The target is the helix-turn-helix Psq domain protein from Methanocaldococcaceae.

Target sequence: MIEINKIVSWKEIEKIKEMAKKDVIIVRMPKSVYNHKKMKYKIEALKEIPTIVINVEEKQRGRKKKIQNDILEKAIELINNNYSIRETANELGIPKSTLWLYIKDIAKNAKMRLFKKLVLEYKEQLIKKGLYNGTIDMLFAELEMHLKLNDLEKAKNILTEIIMYVNDDLDEDEDDEEEY

Starting minibinder: SYEILKEVIRLWMAKMGVRTPRRIQYAINRGVAQRESGKLTRVQIYQRVDRLINRFAAKEAAEAAQ

Folding the sequences together gives this model.
């Protein structure tokens, strides 16, 4: 979690974006900072990152809002430790549907993070088994470009193509040894 | 899309130390046209291009060993 209590530089914004490549990052700030015109484009840049959650503090919040924020922060900690939404709800002792109401955007980002982890683990398996080649590298590179574009569906489709290629390698014969 | 495919191939060529020879550029352009007509899949395009890249990388390695 990062607190922004004053106007910050673009260098500090880029540092937060780098941290968000590996974990879901909570950025907490007062409403006065959030609404400051010098922060407008910096906040828009943070909002474009699916692993950044902006939590705006409001002075007029009651006891119920504090409890919701505590649940939210605990849920994010569990998601950062690779808990699923179901596992997170069980650990917090609340219904899955109640948890979903508080973390809809975080749950979407957790799916992306878990998928990225799965992709990396599979890629490392292929390298260790000696099955990694240029064709597979290019397929993973395209997959990763779709992840950067926040297109999880296309990334999943390419992962399926990689799995099928690895499992069905015998059917992709070298009939086209001919030149272009 | 076409731009993503071109960028992916350029990245792999850079990793292999291969410049974009005219033959690889033809393979890219033909592969895209054949994919748009439904004749080739993404995997088949990357396979064909990878074979060409490996041929050029091997040629450059042999020349460097002389």
């Amino acid at each position: 979690m990062i607190e922004i209590n004053k106007i910050v530089s673009w260098k500090e914004i880029e540092k937060i974006k780098e941290m968000a490549k590996k974990d879901v990052i909570i950025v907490r700030m007062p409403k006065s900072v959030y609404n400051h015109k010098k922060m407008k484009y910096k906040i828009e840049a943070l909002k474009e990152i699916p692993t950044i959650v902006i939590n705006v503090e409001e002075k007029q919040r009651g006891r119920k809002k504090k409890i919701q924020n505590d649940i939210l922060e605990k849920a994010i900690e569990l998601i950062n430790n690779n808990y699923s939404i179901r596992e997170t709800a069980n650990e917090l002792g609340i219904p899955k549907s109640t948890l979903w109401l508080y973390i809809k955007d975080i749950a979407k980002n957790a799916k992306m993070r878990l998928f990225k982890k799965l992709v990396l683990e599979y890629k490392e398996q292929l390298i260790k088994k000696g099955l990694y080649n240029g064709t597979i590298d290019m397929l993973f590179a395209e997959l990763e470009m779709h992840l950067k574009l926040n297109d999880l569906e296309k990334a999943k489709n390419i992962l399926t193509e990689i799995i099928m290629y690895v499992n069905d390698d015998l059917d992709e014969d070298e009939d086209d040894e001919e030149e272009y | 899309s076409y731009e993503i495919l071109k960028e992916v191939i350029r990245l792999w060529m850079a990793k292999m130390g291969v410049r974009t020879p005219r033959r690889i550029q033809y393979a890219i352009n033909r592969g895209v046209a054949q994919r748009e007509s439904g004749k080739l899949t993404r995997v088949q395009i990357y396979q064909r291009v990878d074979r060409l890249i490996n041929r050029f990388a091997a040629k450059e390695a042999a020349e460097a060993a002389q």

All structures and outcomes described here were computed, and none was measured in an experiment.

## Lysine at position 51

With p.Arg51Lys, the binder was predicted to hold the target about as firmly as before, and the starting design stayed. Arg51, in the binder's third helix, had formed a salt bridge with target Glu174. Lysine kept the charge but found no lasting partner, while binder Asp50 gained a hydrogen bond to target Thr135. That particular salt bridge seemed dispensable.

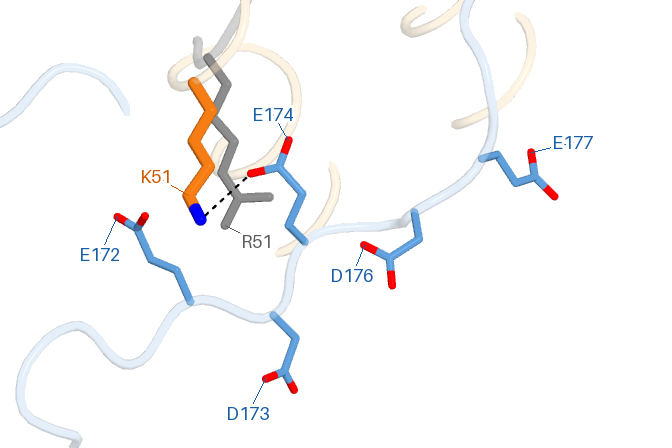
p.Arg51Lys near target Glu172, Asp173 and Glu174, with the old side chain gray, the new one orange and target residues blue. Here and below, any dashes link polar atoms that lie close in one sampled model; only those that persist from model to model count as bonds in the text.

## Histidine at position 43

The model suggested that p.Val43His lowered affinity, so it was dropped. Val43, in the third helix, had rested against target Leu139 and Tyr165. Histidine kept those neighbors and also reached target Leu170. Despite the extra contact, a bulkier, more polar ring probably suited this hydrophobic patch less well.

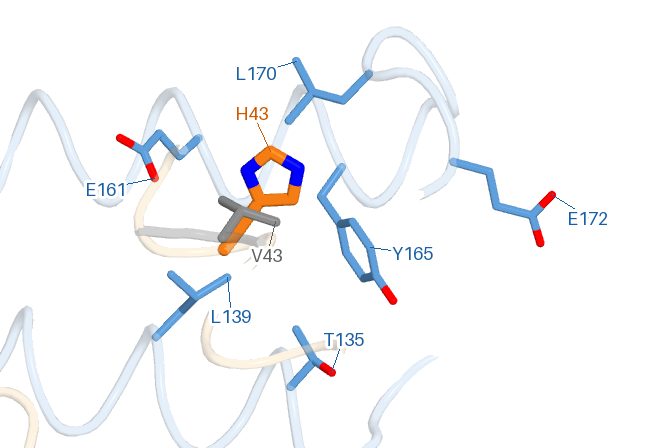
p.Val43His with target Leu139, Tyr165 and Leu170.

## Histidine at position 42

The p.Arg42His variant was predicted to bind worse and was set aside. From the third helix, Arg42 had lain along target Leu139, Glu142 and Ile158, forming salt bridges with Glu142 and Glu161. The variant could not be placed reliably. Histidine, shorter and mostly neutral, was presumably a poor partner for those glutamates.

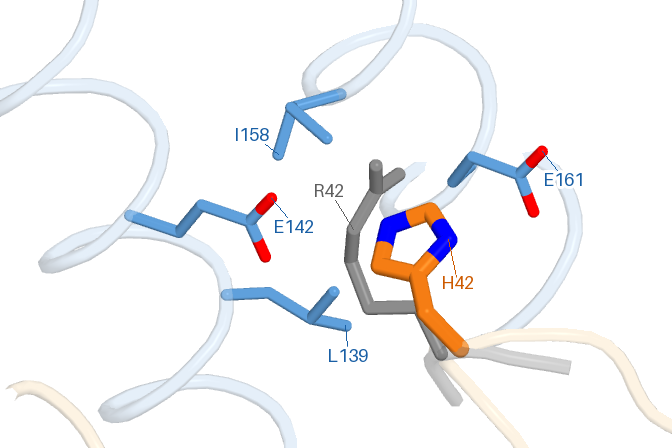
p.Arg42His with target Leu139, Glu142, Ile158 and Glu161.

## Serine at position 9

Once p.Ile9Ser was made, the modelled interaction was severely undermined, and isoleucine stayed. Ile9, in the first helix, had touched target Met138. No trustworthy arrangement emerged with serine, but a small polar group would plausibly leave the methionine without its hydrophobic cover.

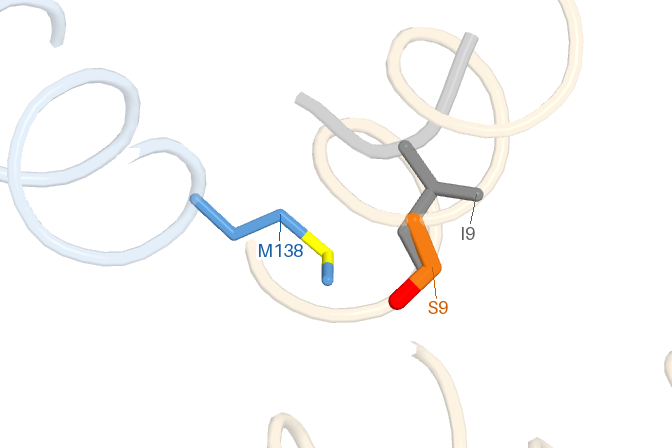
p.Ile9Ser beside target Met138.

## Glutamate at position 51

With p.Arg51Glu, the binder's predicted hold was less firm, and the replacement was discarded. The salt bridge to target Glu174 disappeared, glutamate made no stable contact, and the binder shifted on the target. Lysine had lost that bridge harmlessly, so the likelier problem was a negative charge facing the target's acidic tail.

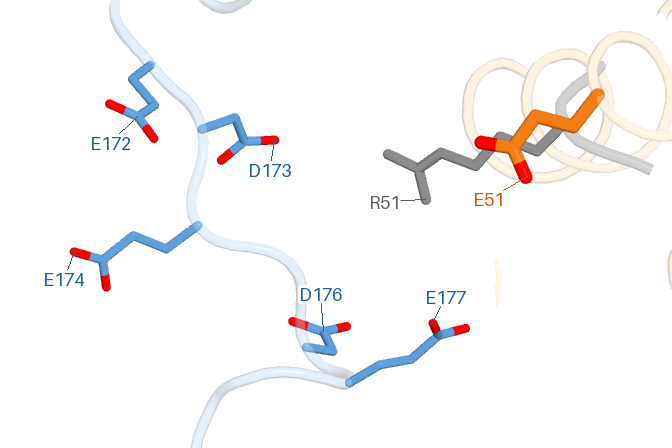
p.Arg51Glu near target Glu172, Asp173, Glu174, Asp176 and Glu177.

## Valine at position 4

The model suggested that p.Ile4Val left affinity far lower, and it was not kept. Ile4, early in the first helix, had leaned on target Glu142. With valine, the complex was too uncertain to interpret. Shorter reach may have mattered, but the original contact hardly explained such a large penalty for losing one carbon.

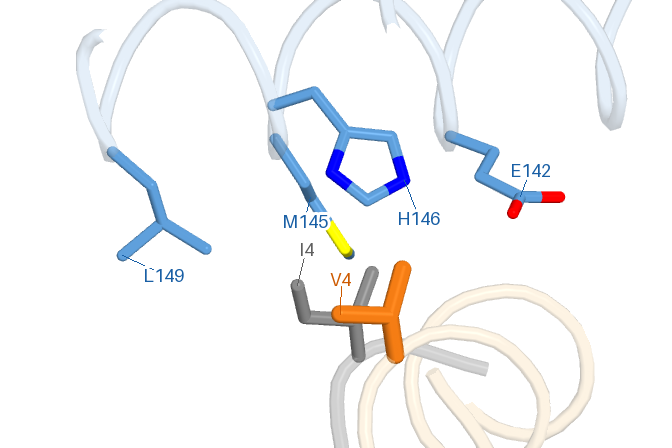
p.Ile4Val with target Glu142, Met145, His146 and Leu149.

## Leucine at position 50

The p.Asp50Leu variant was expected to bind far worse and was rejected. Asp50, in the third helix, had hydrogen-bonded to the backbone of target Gly134 and Thr135 and touched Gly134 and Met138. Backbone NH groups near the start of a helix welcome a carboxylate. Leucine could not accept such bonds, which may explain why no dependable binding mode appeared.

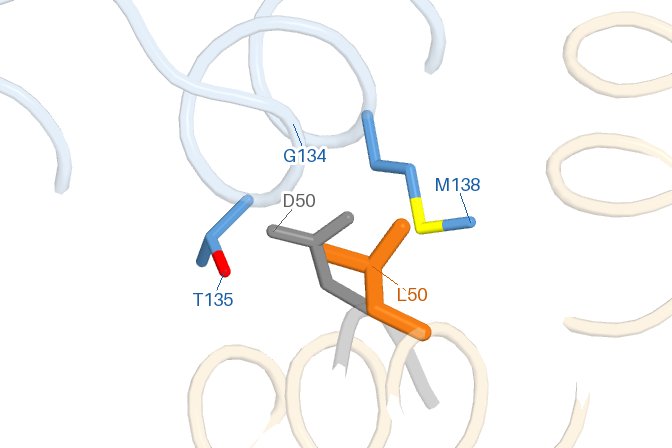
p.Asp50Leu with target Gly134, Thr135 and Met138.

## Valine at position 15

Once p.Lys15Val was made, the predicted interaction was greatly weakened, so the starting design remained the best design so far. Lys15, in the first helix, had formed a salt bridge with target Asp137. The variant's position on the target was unresolved, but short, uncharged valine was unlikely to reproduce lysine's pairing.

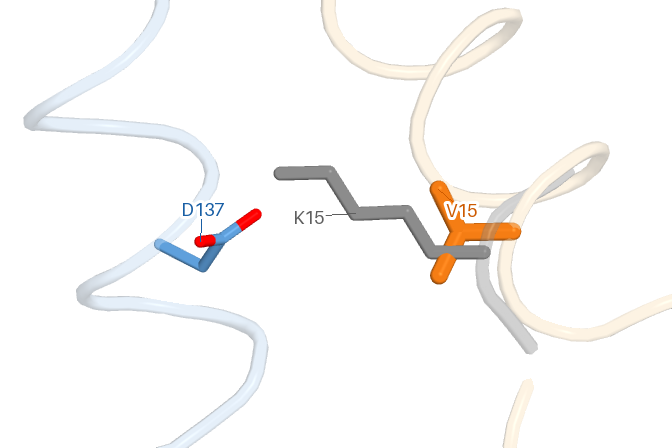
p.Lys15Val beside target Asp137.

## Lysine at position 42

With p.Arg42Lys, the modelled binder held on about as firmly, and arginine was retained. Lysine preserved the salt bridges to target Glu142 and Glu161 but no longer touched Leu139 or Ile158. Binder Asp50 also lost its contact with target Met138 and its bond to the Thr135 backbone. Taken with the histidine result, this suggested that a long, positive side chain mattered more than the hydrophobic contacts.

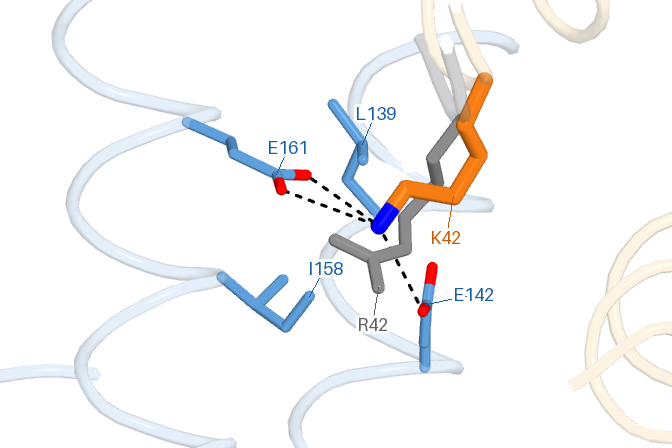
p.Arg42Lys with target Leu139, Glu142, Ile158 and Glu161.

## Valine at position 12

The model suggested that p.Trp12Val reduced affinity, and it went no further. Trp12, in the first helix, had covered target Gly134, Asp137 and Met138, whereas valine reached only Met138. Elsewhere in the binder, Ile9 left that methionine, Val49 met it, and Asp50 gained a hydrogen bond to target Thr135. These gains apparently could not make up for the broad indole ring.

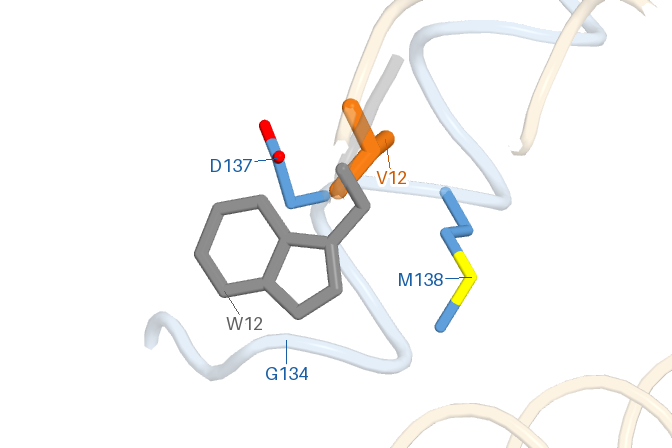
p.Trp12Val with target Gly134, Asp137 and Met138.

## Arginine at position 15

The p.Lys15Arg variant was predicted to bind much worse, so lysine stayed. Arginine kept the charge that had paired with target Asp137, yet yielded no credible complex. Charge alone was apparently insufficient, and the size or geometry of lysine's tip may have mattered too.

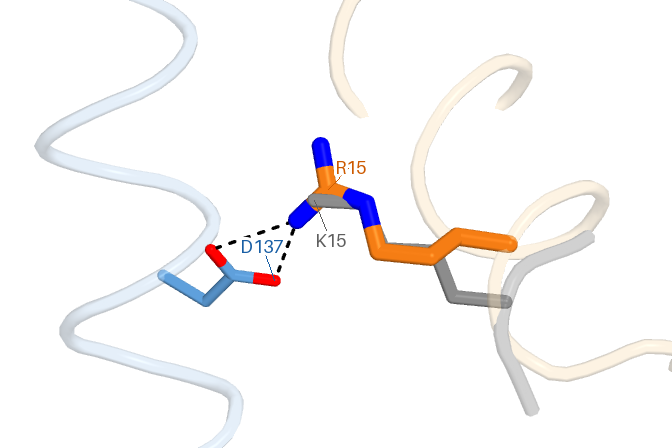
p.Lys15Arg beside target Asp137.

## Alanine at position 8

Once p.Val8Ala was made, the predicted interaction was strengthened, and this variant became the best design so far. Val8, in the first helix, had pressed against target Met138, Ala141, Glu142 and Met145, while alanine touched only Met138. Binder Tyr26, in the second helix, gained contact with target Tyr180, and binder Arg42 lost target Leu139 and Ile158. The contacts alone did not explain the gain. Alanine may have relieved crowding or steadied the helix.

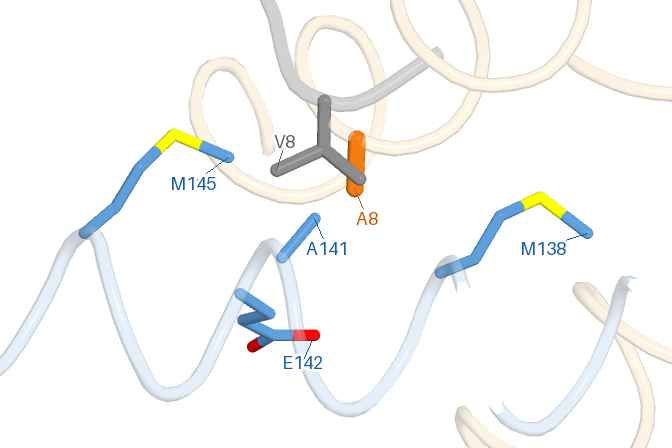
p.Val8Ala with target Met138, Ala141, Glu142 and Met145.

## Glutamine at position 15

With p.Lys15Gln added to the Ala8 design, the predicted hold was far weaker, and the addition was abandoned. Glutamine was polar but could not form a salt bridge with target Asp137, and the binder's placement became uncertain. Alongside valine and arginine, it pointed to a need for both lysine's charge and its shape.

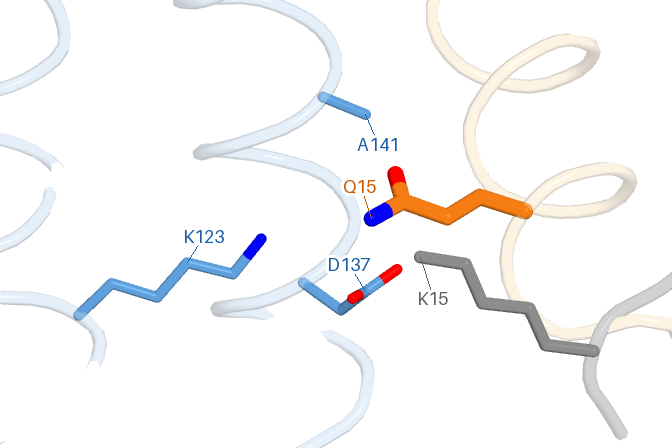
p.Lys15Gln laid onto the earlier design's pose, with target Lys123, Asp137 and Ala141.

## Alanine at position 49

The model suggested that p.Val49Ala raised affinity above that of the Ala8 design, and both alanines were carried forward. Val49, in the third helix, had made no consistent target contact, yet the smaller alanine touched target Met138. Binder Arg42 regained target Leu139 and Ile158, while binder Asp50 gave up Met138 and gained a hydrogen bond to target Thr135. Less bulk may have let the helix seat more snugly.

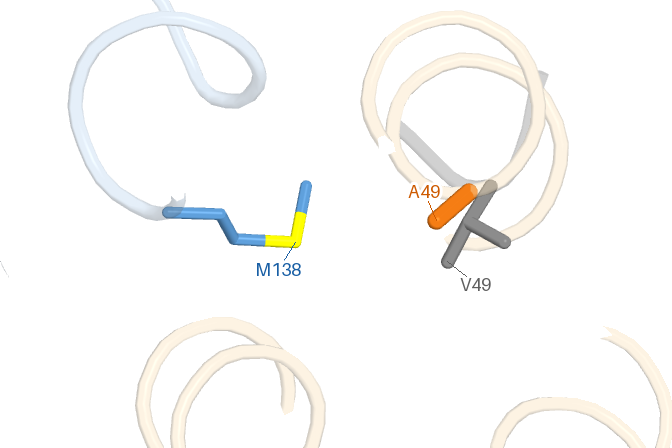
p.Val49Ala beside target Met138.

## Tyrosine at position 12

The p.Trp12Tyr variant was computed to bind worse than the best design so far and was not adopted. Tyrosine touched target Gly134, Asp137 and Met138, as tryptophan had. However, binder Arg42 lost target Ile158, binder Ile53 lost Met138, and binder Arg51 lost a hydrogen bond to the target's Asp173 backbone. As with valine, the smaller side chain seemed to support the interface less well.

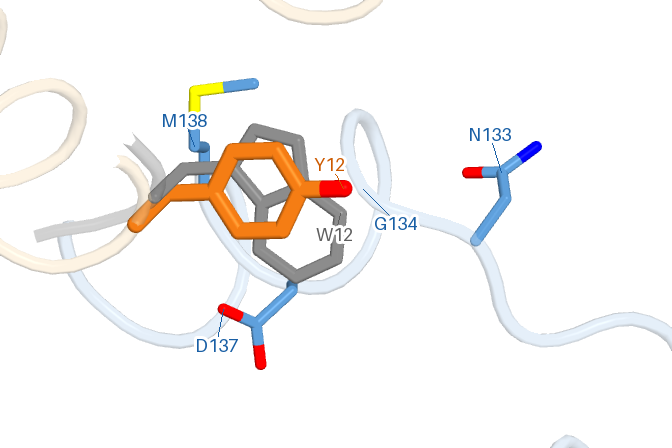
p.Trp12Tyr with target Asn133, Gly134, Asp137 and Met138.

## The resulting design and the target's preferences

The best design overall was p.Val8Ala + p.Val49Ala, with a confidently modelled interface and far better predicted binding than the start.

Final sequence: SYEILKEAIRLWMAKMGVRTPRRIQYAINRGVAQRESGKLTRVQIYQRADRLINRFAAKEAAEAAQ

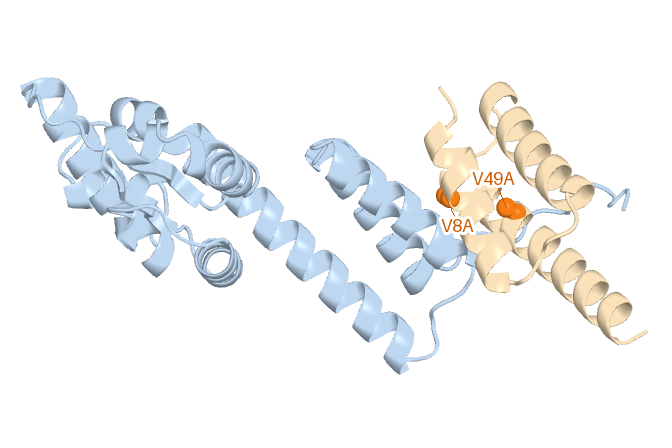
The final complex, with the target pale blue, the binder pale orange and the side chains that differ from the start as orange spheres.

The predictions favored a close hydrophobic fit around target Met138, with small alanines at binder positions 8 and 49, isoleucine at 9 and a broad tryptophan at 12. Binder Ile4 against target Glu142 and Met145, and compact Val43 against target Leu139 and Tyr165, were also preferred to the alternatives tried. Binder Tyr46 touched target Thr135, Met138 and Leu139 and hydrogen-bonded to Glu142, but was never varied.

Among polar groups, the model favored lysine specifically at binder position 15 for target Asp137, aspartate at 50 for the target's Gly134 and Thr135 backbone, and arginine or lysine at 42 for target Glu142 and Glu161. Either positive residue also served at 51, facing the acidic tail.

The predictions argued against a negative charge at binder position 51, histidine at 42 or 43, leucine at 50, and smaller side chains at 4, 9 or 12. They also cautioned against assuming that similar residues were interchangeable, or that touching more of the target meant a better fit.